# Mutations in a minibinder against a Saccharicrinis aurantiacus thioesterase family protein

The target is a thioesterase family protein from Saccharicrinis aurantiacus.

Target sequence: MKNSLKQGMSLSFKKMITDNLIASNQNLGDNLYATTPSLLLLMEQTCNILLNKHLPKEHTTITAEINIKHTKPIYIEETVTTSVHLKYIDDEKLFFDFVLLDDENDVIAIGAHERIIVNKNNLIAEPKAPKV

Starting binder: MTEEEWDEILEEILAQPDRFDEELEDIENFAILVLMEAEEMGVDAFLNKDPEAARGFSSEEEFALYKAVREAIAARFQ

Co-folded model of the target and the binder:
Amino acid sequence: MKNSLKQGMSLSFKKMITDNLIASNQNLGDNLYATTPSLLLLMEQTCNILLNKHLPKEHTTITAEINIKHTKPIYIEETVTTSVHLKYIDDEKLFFDFVLLDDENDVIAIGAHERIIVNKNNLIAEPKAPKV
Amino acid sequence: MTEEEWDEILEEILAQPDRFDEELEDIENFAILVLMEAEEMGVDAFLNKDPEAARGFSSEEEFALYKAVREAIAARFQ
Repeated sequence: MKNSLKQGMSLSFKKMITDNLIASNQNLGDNLYATTPSLLLLMEQTCNILLNKHLPKEHTTITAEINIKHTKPIYIEETVTTSVHLKYIDDEKLFFDFVLLDDENDVIAIGAHERIIVNKNNLIAEPKAPKV
Repeated sequence: MTEEEWDEILEEILAQPDRFDEELEDIENFAILVLMEAEEMGVDAFLNKDPEAARGFSSEEEFALYKAVREAIAARFQ
């Protein structure tokens, strides 16, 4: 695979916590804090931006593992900075560290994330004869 | 969308540094995310969905940027 990815690459992505990212609007409770799925979305989006800059158009990635630890809640209208760090490349496997920070640079979540590089053509479903 | 169309849209958005009250890196990263959404859905489907749906996922500044990217896509495909 031809790509410009190198171990040690990183990206930071800043996003405000808004209505659709909080528990009360995801049927996950009545609180105005950001949910685990929303923080994982921000983390994966940050990885996607980094990878878009360095992978050829015919390649993409799929998620193999996410490990996350929440250390502080974050609430509606607060801003999160997500930082991802490409720690290790093992052939088609990409291993990221990540951290999410609030406006005061306090850690709100931290973890590890594994991606697998795949060719988009191998993910395109071909039409199949109907099964009886 | 071609790489040329993608690059032209990014350059157009980044040429407006005082419009969004954000650092250029933050503007670029958000614009890339919107462009990726448009590619994943297909440009026609992206342009046909109600843009107000993005308001619940966006600050006022982020939504202004979302609309600007959407308008730049529309100008090239409508």

All structures and outcomes here are computed, with each mutant judged by its predicted interface and none by experiment.

## E3D and D26Q

In the starting binder, which is the first template, E3 in helix 1 grazes target K57 and D26 in helix 2 grazes target K14. The mutant carrying E3D and D26Q scores far above it and becomes the template. D3 forms a salt bridge with target K57, while Q26 rests against target F13 and K14 and hydrogen-bonds to the K14 backbone. Glutamine's longer reach and ability to donate a hydrogen bond plausibly suit this strand, although the mutations are not tested separately here.

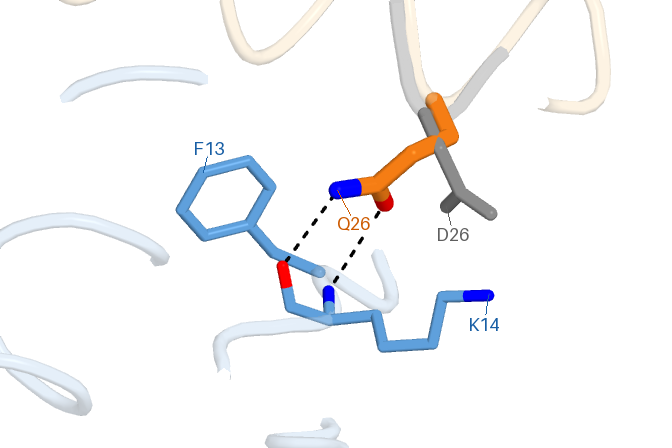
D26Q beside target F13 and K14, with the old side chain in gray, the new one in orange and target residues in blue. Each close-up shows one of several predicted models, with close polar atoms joined by dashes; the text follows the consensus of the predictions, so the two can differ.

## E39L, F57R and S58D

Binder E39, in helix 2, forms a salt bridge with target K57. Binder F57, in helix 4, lies against target N20 and L21, and the following loop residue, S58, skims target K15 and T18. With E39L, F57R and S58D, the design scores far below the template. L39 has no stable contact, and R57 makes only backbone hydrogen bonds. D58 gains a salt bridge with target K15, which apparently cannot offset the combined losses.

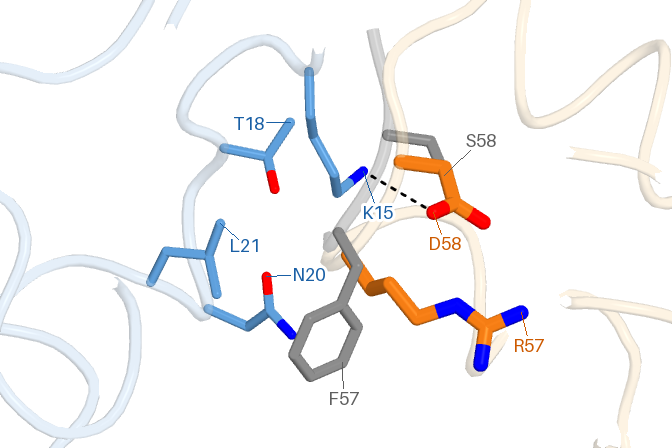
F57R and S58D with target K15, T18, N20 and L21.

## Q26L

Q26L replaces the binder glutamine that contacts target F13 and bonds to the K14 backbone. This mutant scores far below the template. L26 hardly reaches target K14, and the salt bridge from binder E22 to that lysine also disappears. Leucine cannot hydrogen-bond through its side chain, which suggests that the amide matters here.

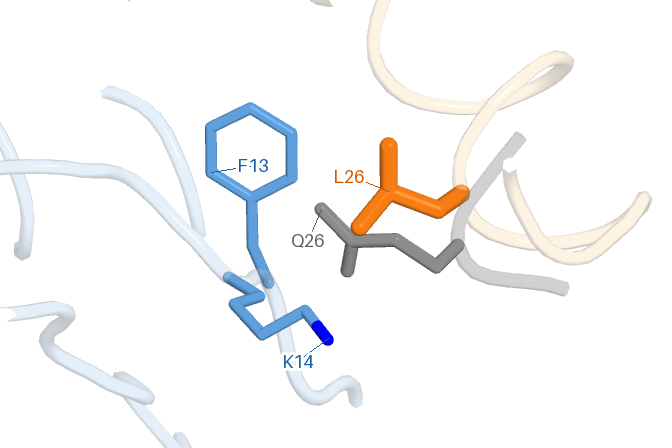
Q26L with target F13 and K14.

## Q26E, I32K and F57Y

Q26E alters the same glutamine, I32K replaces a helix 2 residue lying against target N52 and K53, and F57Y modifies the ring beside target N20 and L21. Together they score far below the template. E26 still touches target K14 but loses the backbone bond, K32 contacts only target I49, and Y57 merely brushes target N20. Glutamate's lack of a donor and a positive charge near target K53 are both possible causes.

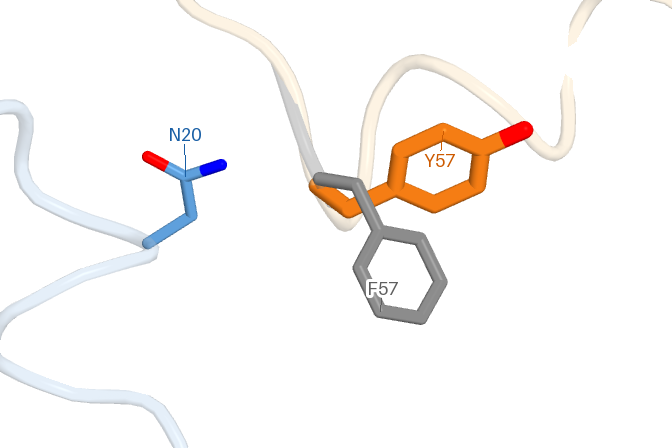
F57Y near target N20, with the old binder superimposed on the new pose.

## L33F

Binder L33, in helix 2, sits against target F13, Q45 and I49. L33F scores above the template and is carried forward. F33 keeps F13 and Q45 and exchanges I49 for target K15. Nearby, binder E28 gains a salt bridge with target K53, and binder N29 bonds to the target S12 backbone. The broad ring probably spans the space between the target's strand and helix better than leucine does.

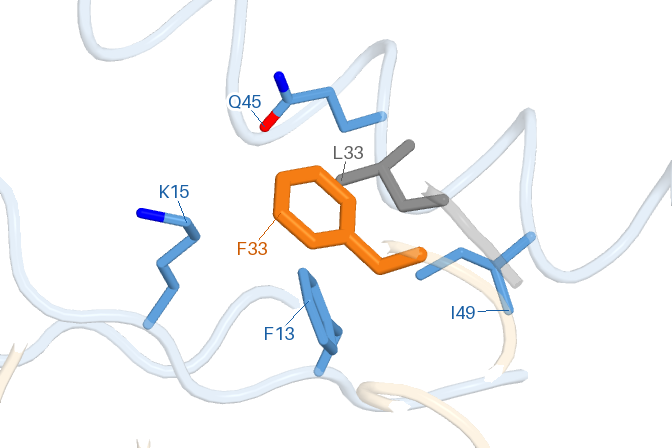
L33F with target F13, K15, Q45 and I49.

## D3E, W6F and R70Q

In binder helix 1, D3 forms a salt bridge with target K57 and W6 leans on target N52. R70, in helix 5, has no stable target contact. The combination of D3E, W6F and R70Q scores above the template and replaces it. The restored E3 touches target K57, whose salt bridge now comes from binder E39. F6 only skims the target, and Q70 makes no lasting contact. These contacts do not clearly explain the gain.

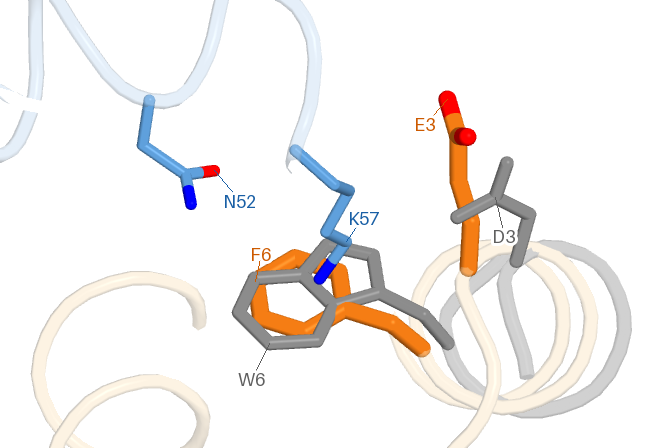
D3E and W6F with target N52 and K57.

## F33S

F33S removes the binder ring that contacts target F13, K15 and Q45. The mutant scores below the template. S33 touches only target I49, so serine is probably too small to cover the surface that phenylalanine occupied.

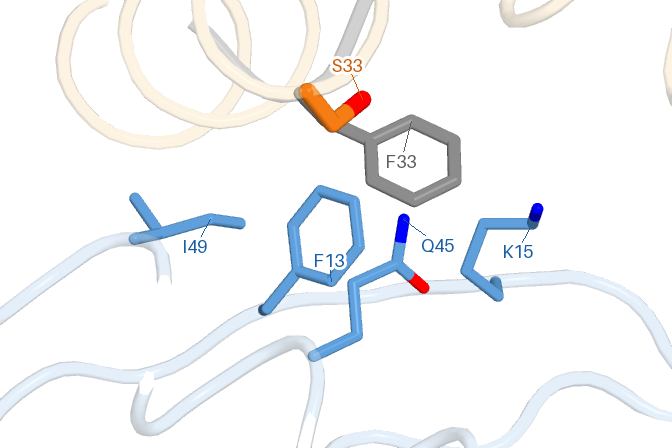
F33S with target F13, K15, Q45 and I49.

## E3W and F33W

E3W and F33W place tryptophans where the binder meets target K57 and the F13, K15 and Q45 patch, respectively. The pair scores below the template. W3 still touches target K57, and W33 keeps the old contacts while adding target I49 and a hydrogen bond to Q45. The richer contacts do not account for the decline, which could stem from either mutation.

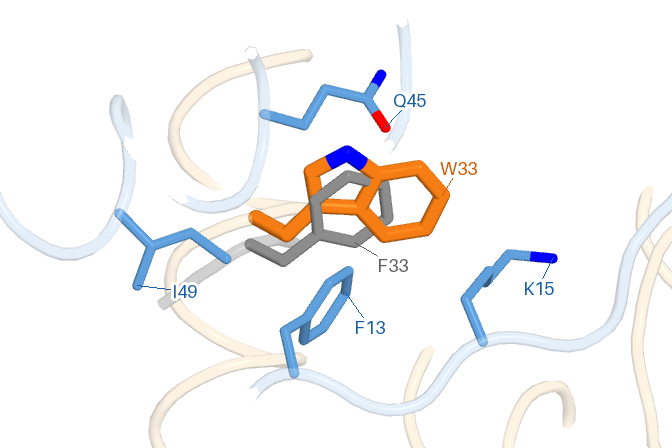
F33W with target F13, K15, Q45 and I49.

## E62I

Binder E62, in helix 5, lies against target K15 and M16 and hydrogen-bonds to the M16 backbone. With E62I, the design scores far below the template. No reliable pose is predicted, so new contacts cannot be assigned. Isoleucine cannot accept the backbone hydrogen bond, which may be an important anchor.

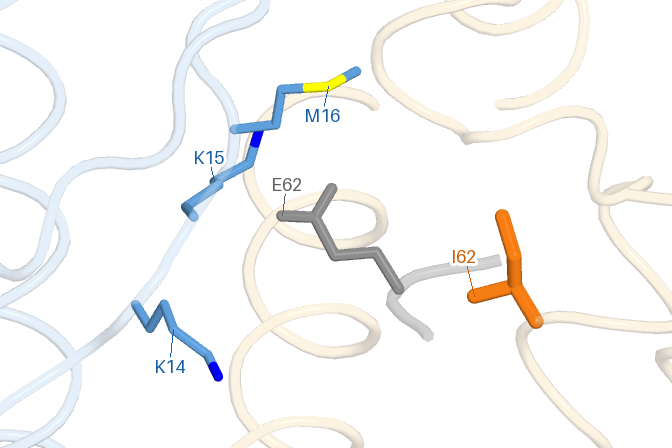
E62I near target K14, K15 and M16, with the mutant superimposed on the template's pose.

## F33N

F33N puts a small amide in place of the binder ring against target F13, K15 and Q45. It scores far below the template. Like serine, N33 contacts only target I49, and binder E62 again loses its packing against target M16. A short polar side chain seems ill suited to this patch, although the contacts do not show why asparagine fares worse than serine.

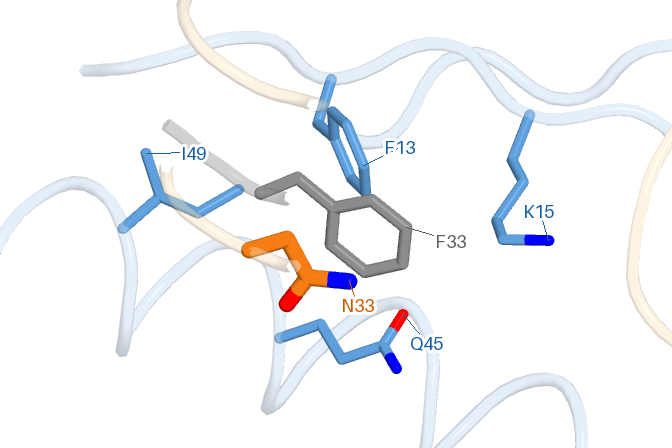
F33N with target F13, K15, Q45 and I49.

## E62Y

E62Y substitutes an aromatic residue for the binder glutamate that touches target K15 and bonds to the M16 backbone. The result scores far below the template. Y62 loses those contacts and only grazes target K14. Together with E62I, this suggests that the site needs a well-placed acceptor such as a carboxylate, which neither replacement supplies.

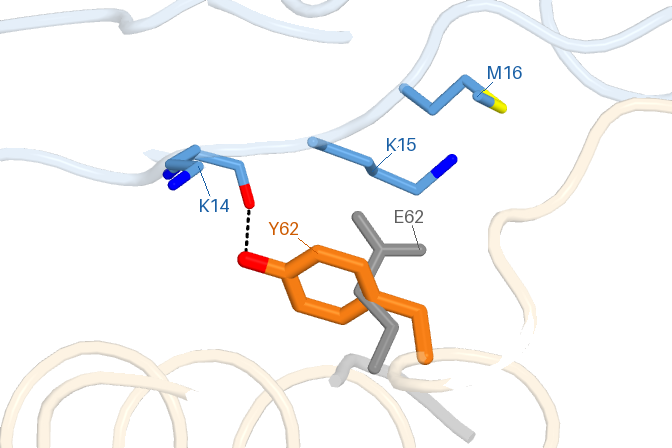
E62Y with target K14, K15 and M16.

## S59W

Binder S59 lies in the loop before helix 5, in slight contact with target M16. The S59W mutant scores far below the template. W59 reaches target K14, M16 and T79, but binder E62 no longer packs against M16. The large ring may crowd that glutamate, at a cost greater than the added contact is worth.

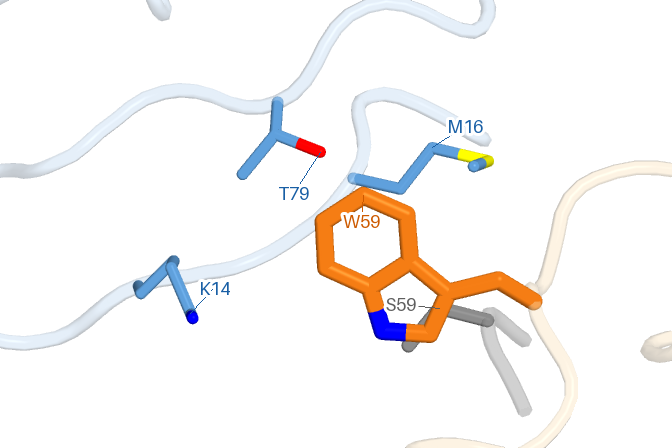
S59W with target K14, M16 and T79.

## N29D

Binder N29, in helix 2, nestles against target L11, F13 and I49 and hydrogen-bonds to target K53 and the S12 backbone. N29D scores far below the template. D29 forms a salt bridge with K53 but loses L11 and the S12 bond, and binder E22 and E39 lose their salt bridges. Aspartate has no side-chain donor, and its charge is probably costly to bury among hydrophobic neighbors.

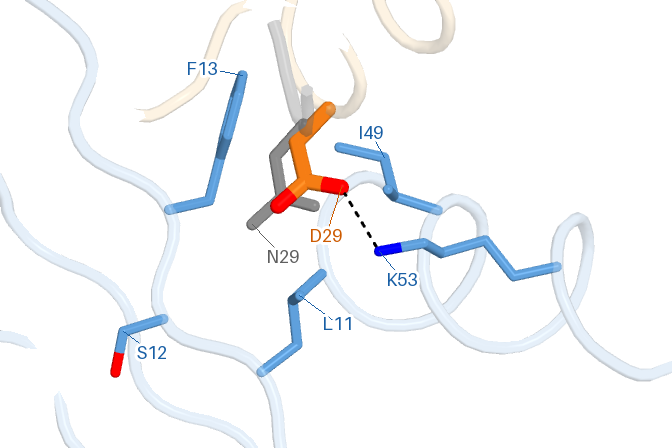
N29D with target L11, S12, F13, I49 and K53.

## E22D, I32T and F57I

The binder's loop residue E22 pairs with target K14, I32 covers target I49, N52 and K53, and F57 now rests on target T18. Combining E22D, I32T and F57I gives a mutant that scores below the template. D22 keeps the salt bridge, T32 retains only I49, and I57 touches T18 without the former backbone hydrogen bond. Reduced coverage of the target helix may contribute, but no mutation is isolated.

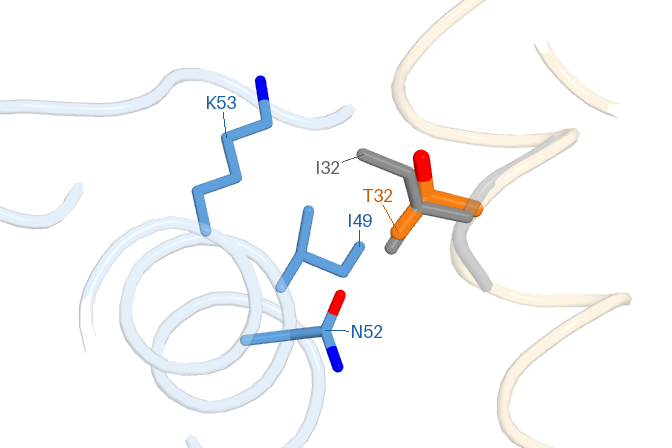
I32T with target I49, N52 and K53.

## F30I

F30I replaces the helix 2 ring that lies against target F13. This design scores below the template. I30 scarcely touches F13, binder F33 loses target K15, and binder E62 loses its hold on target M16, though it gains a salt bridge with K15. The ring at position 30 may therefore help seat its neighbors as well as contact the target.

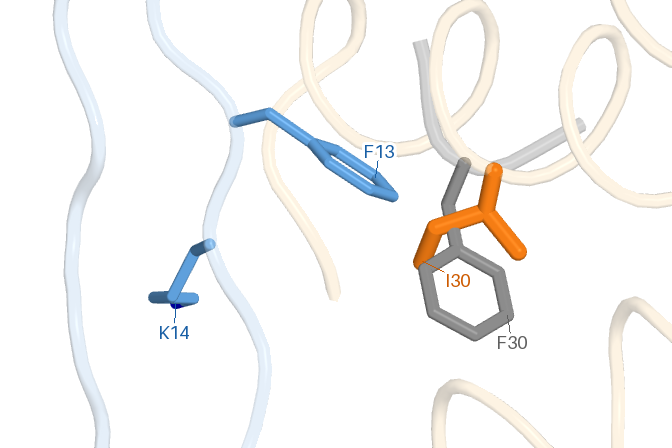
F30I with target F13 and K14.

## F33Y

F33Y adds a hydroxyl to the binder ring against target F13, K15 and Q45. The mutant scores about level with the template, which is retained. Y33 makes the same contacts, suggesting that the shared ring does the work and the hydroxyl is simply tolerated.

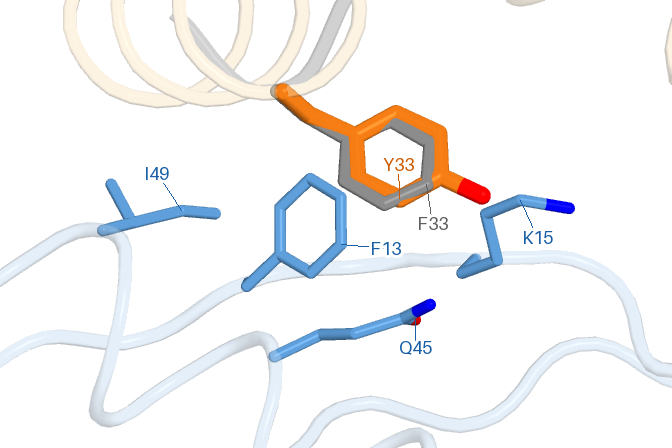
F33Y with target F13, K15, Q45 and I49.

## F33M, M36E and F57Y

Binder F33 contacts target F13, K15 and Q45, binder M36 lies along target N48 and N52, and binder F57 meets target T18. The mutant with F33M, M36E and F57Y scores below the template. M33 keeps the ring's partners and adds target I49, E36 adds a hydrogen bond to target N52, and Y57 shifts its packing to target N20. The contacts offer no clear cause, and the effects of the mutations cannot be separated.

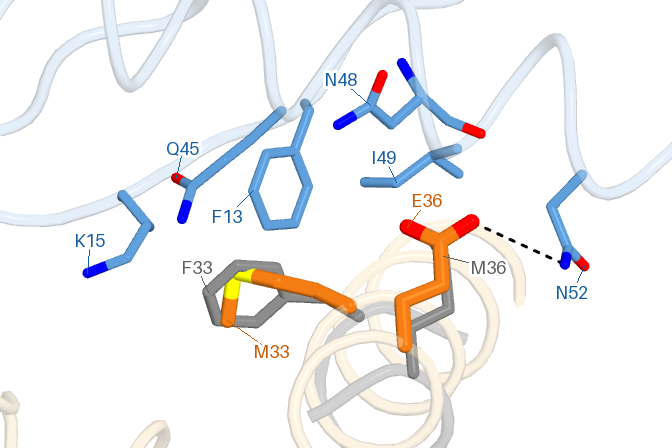
F33M and M36E with target F13, K15, Q45, N48, I49 and N52.

## I32W and E62Y

I32W enlarges the binder residue against target I49, N52 and K53, while E62Y replaces the glutamate bonded to the target M16 backbone. This pair scores far below the template. The pose shifts, with W32 keeping the same partners and Y62 only brushing target K14. Because E62Y alone causes a large drop, the result says little about tryptophan at position 32.

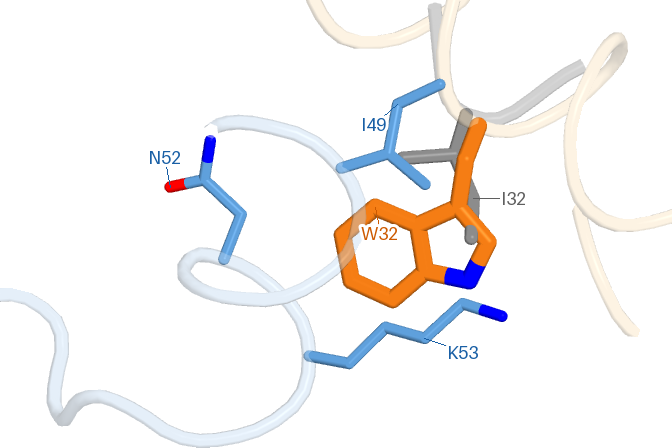
I32W with target I49, N52 and K53.

## The best design and what the predictions favor

The best design is the template formed by D3E, W6F and R70Q. It differs from the start by W6F, D26Q, L33F and R70Q, scores far above it, and has a confidently predicted interface.

Final binder: MTEEEFDEILEEILAQPDRFDEELEQIENFAIFVLMEAEEMGVDAFLNKDPEAARGFSSEEEFALYKAVQEAIAARFQ

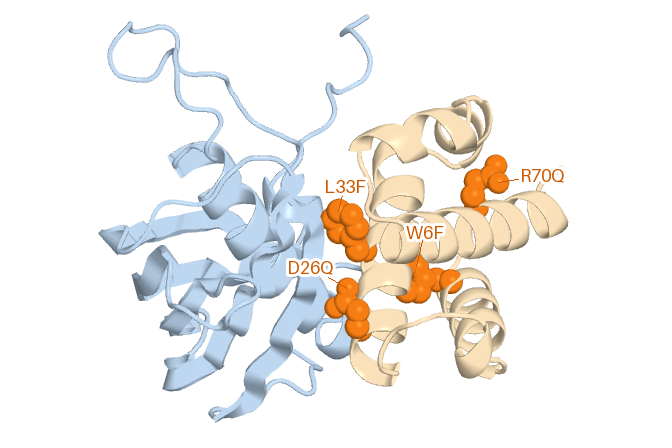
The whole final complex, with the target in pale blue, the binder in pale orange and side chains that differ from the start as orange spheres.

The predictions favor a binder whose helix 2 lies across the target's L11 to M16 strand and Q45 to K53 helix. Around target F13, they favor phenylalanine at binder position 30 and phenylalanine or tyrosine at 33. Binder I32 and M36 cover the target helix, although replacements for them appear only in combination with other mutations.

Polar side chains that bond to the target backbone appear equally important: binder Q26 to target K14, binder N29 to target S12, and binder E62 to target M16. Neutral amides are preferred at 26 and 29, and glutamate at 62. Binder E22, E28 and E39 add salt bridges to target K14, K53 and K57, respectively, but their individual value is untested.

The predictions disfavor small polar residues at binder position 33, isoleucine at 30, aspartate at 29, hydrophobic or aromatic replacements at 62, leucine at 26 and a bulky ring at 59. An added salt bridge or a larger contact patch is not expected to help if it costs the backbone hydrogen bonds or disturbs the packing around them.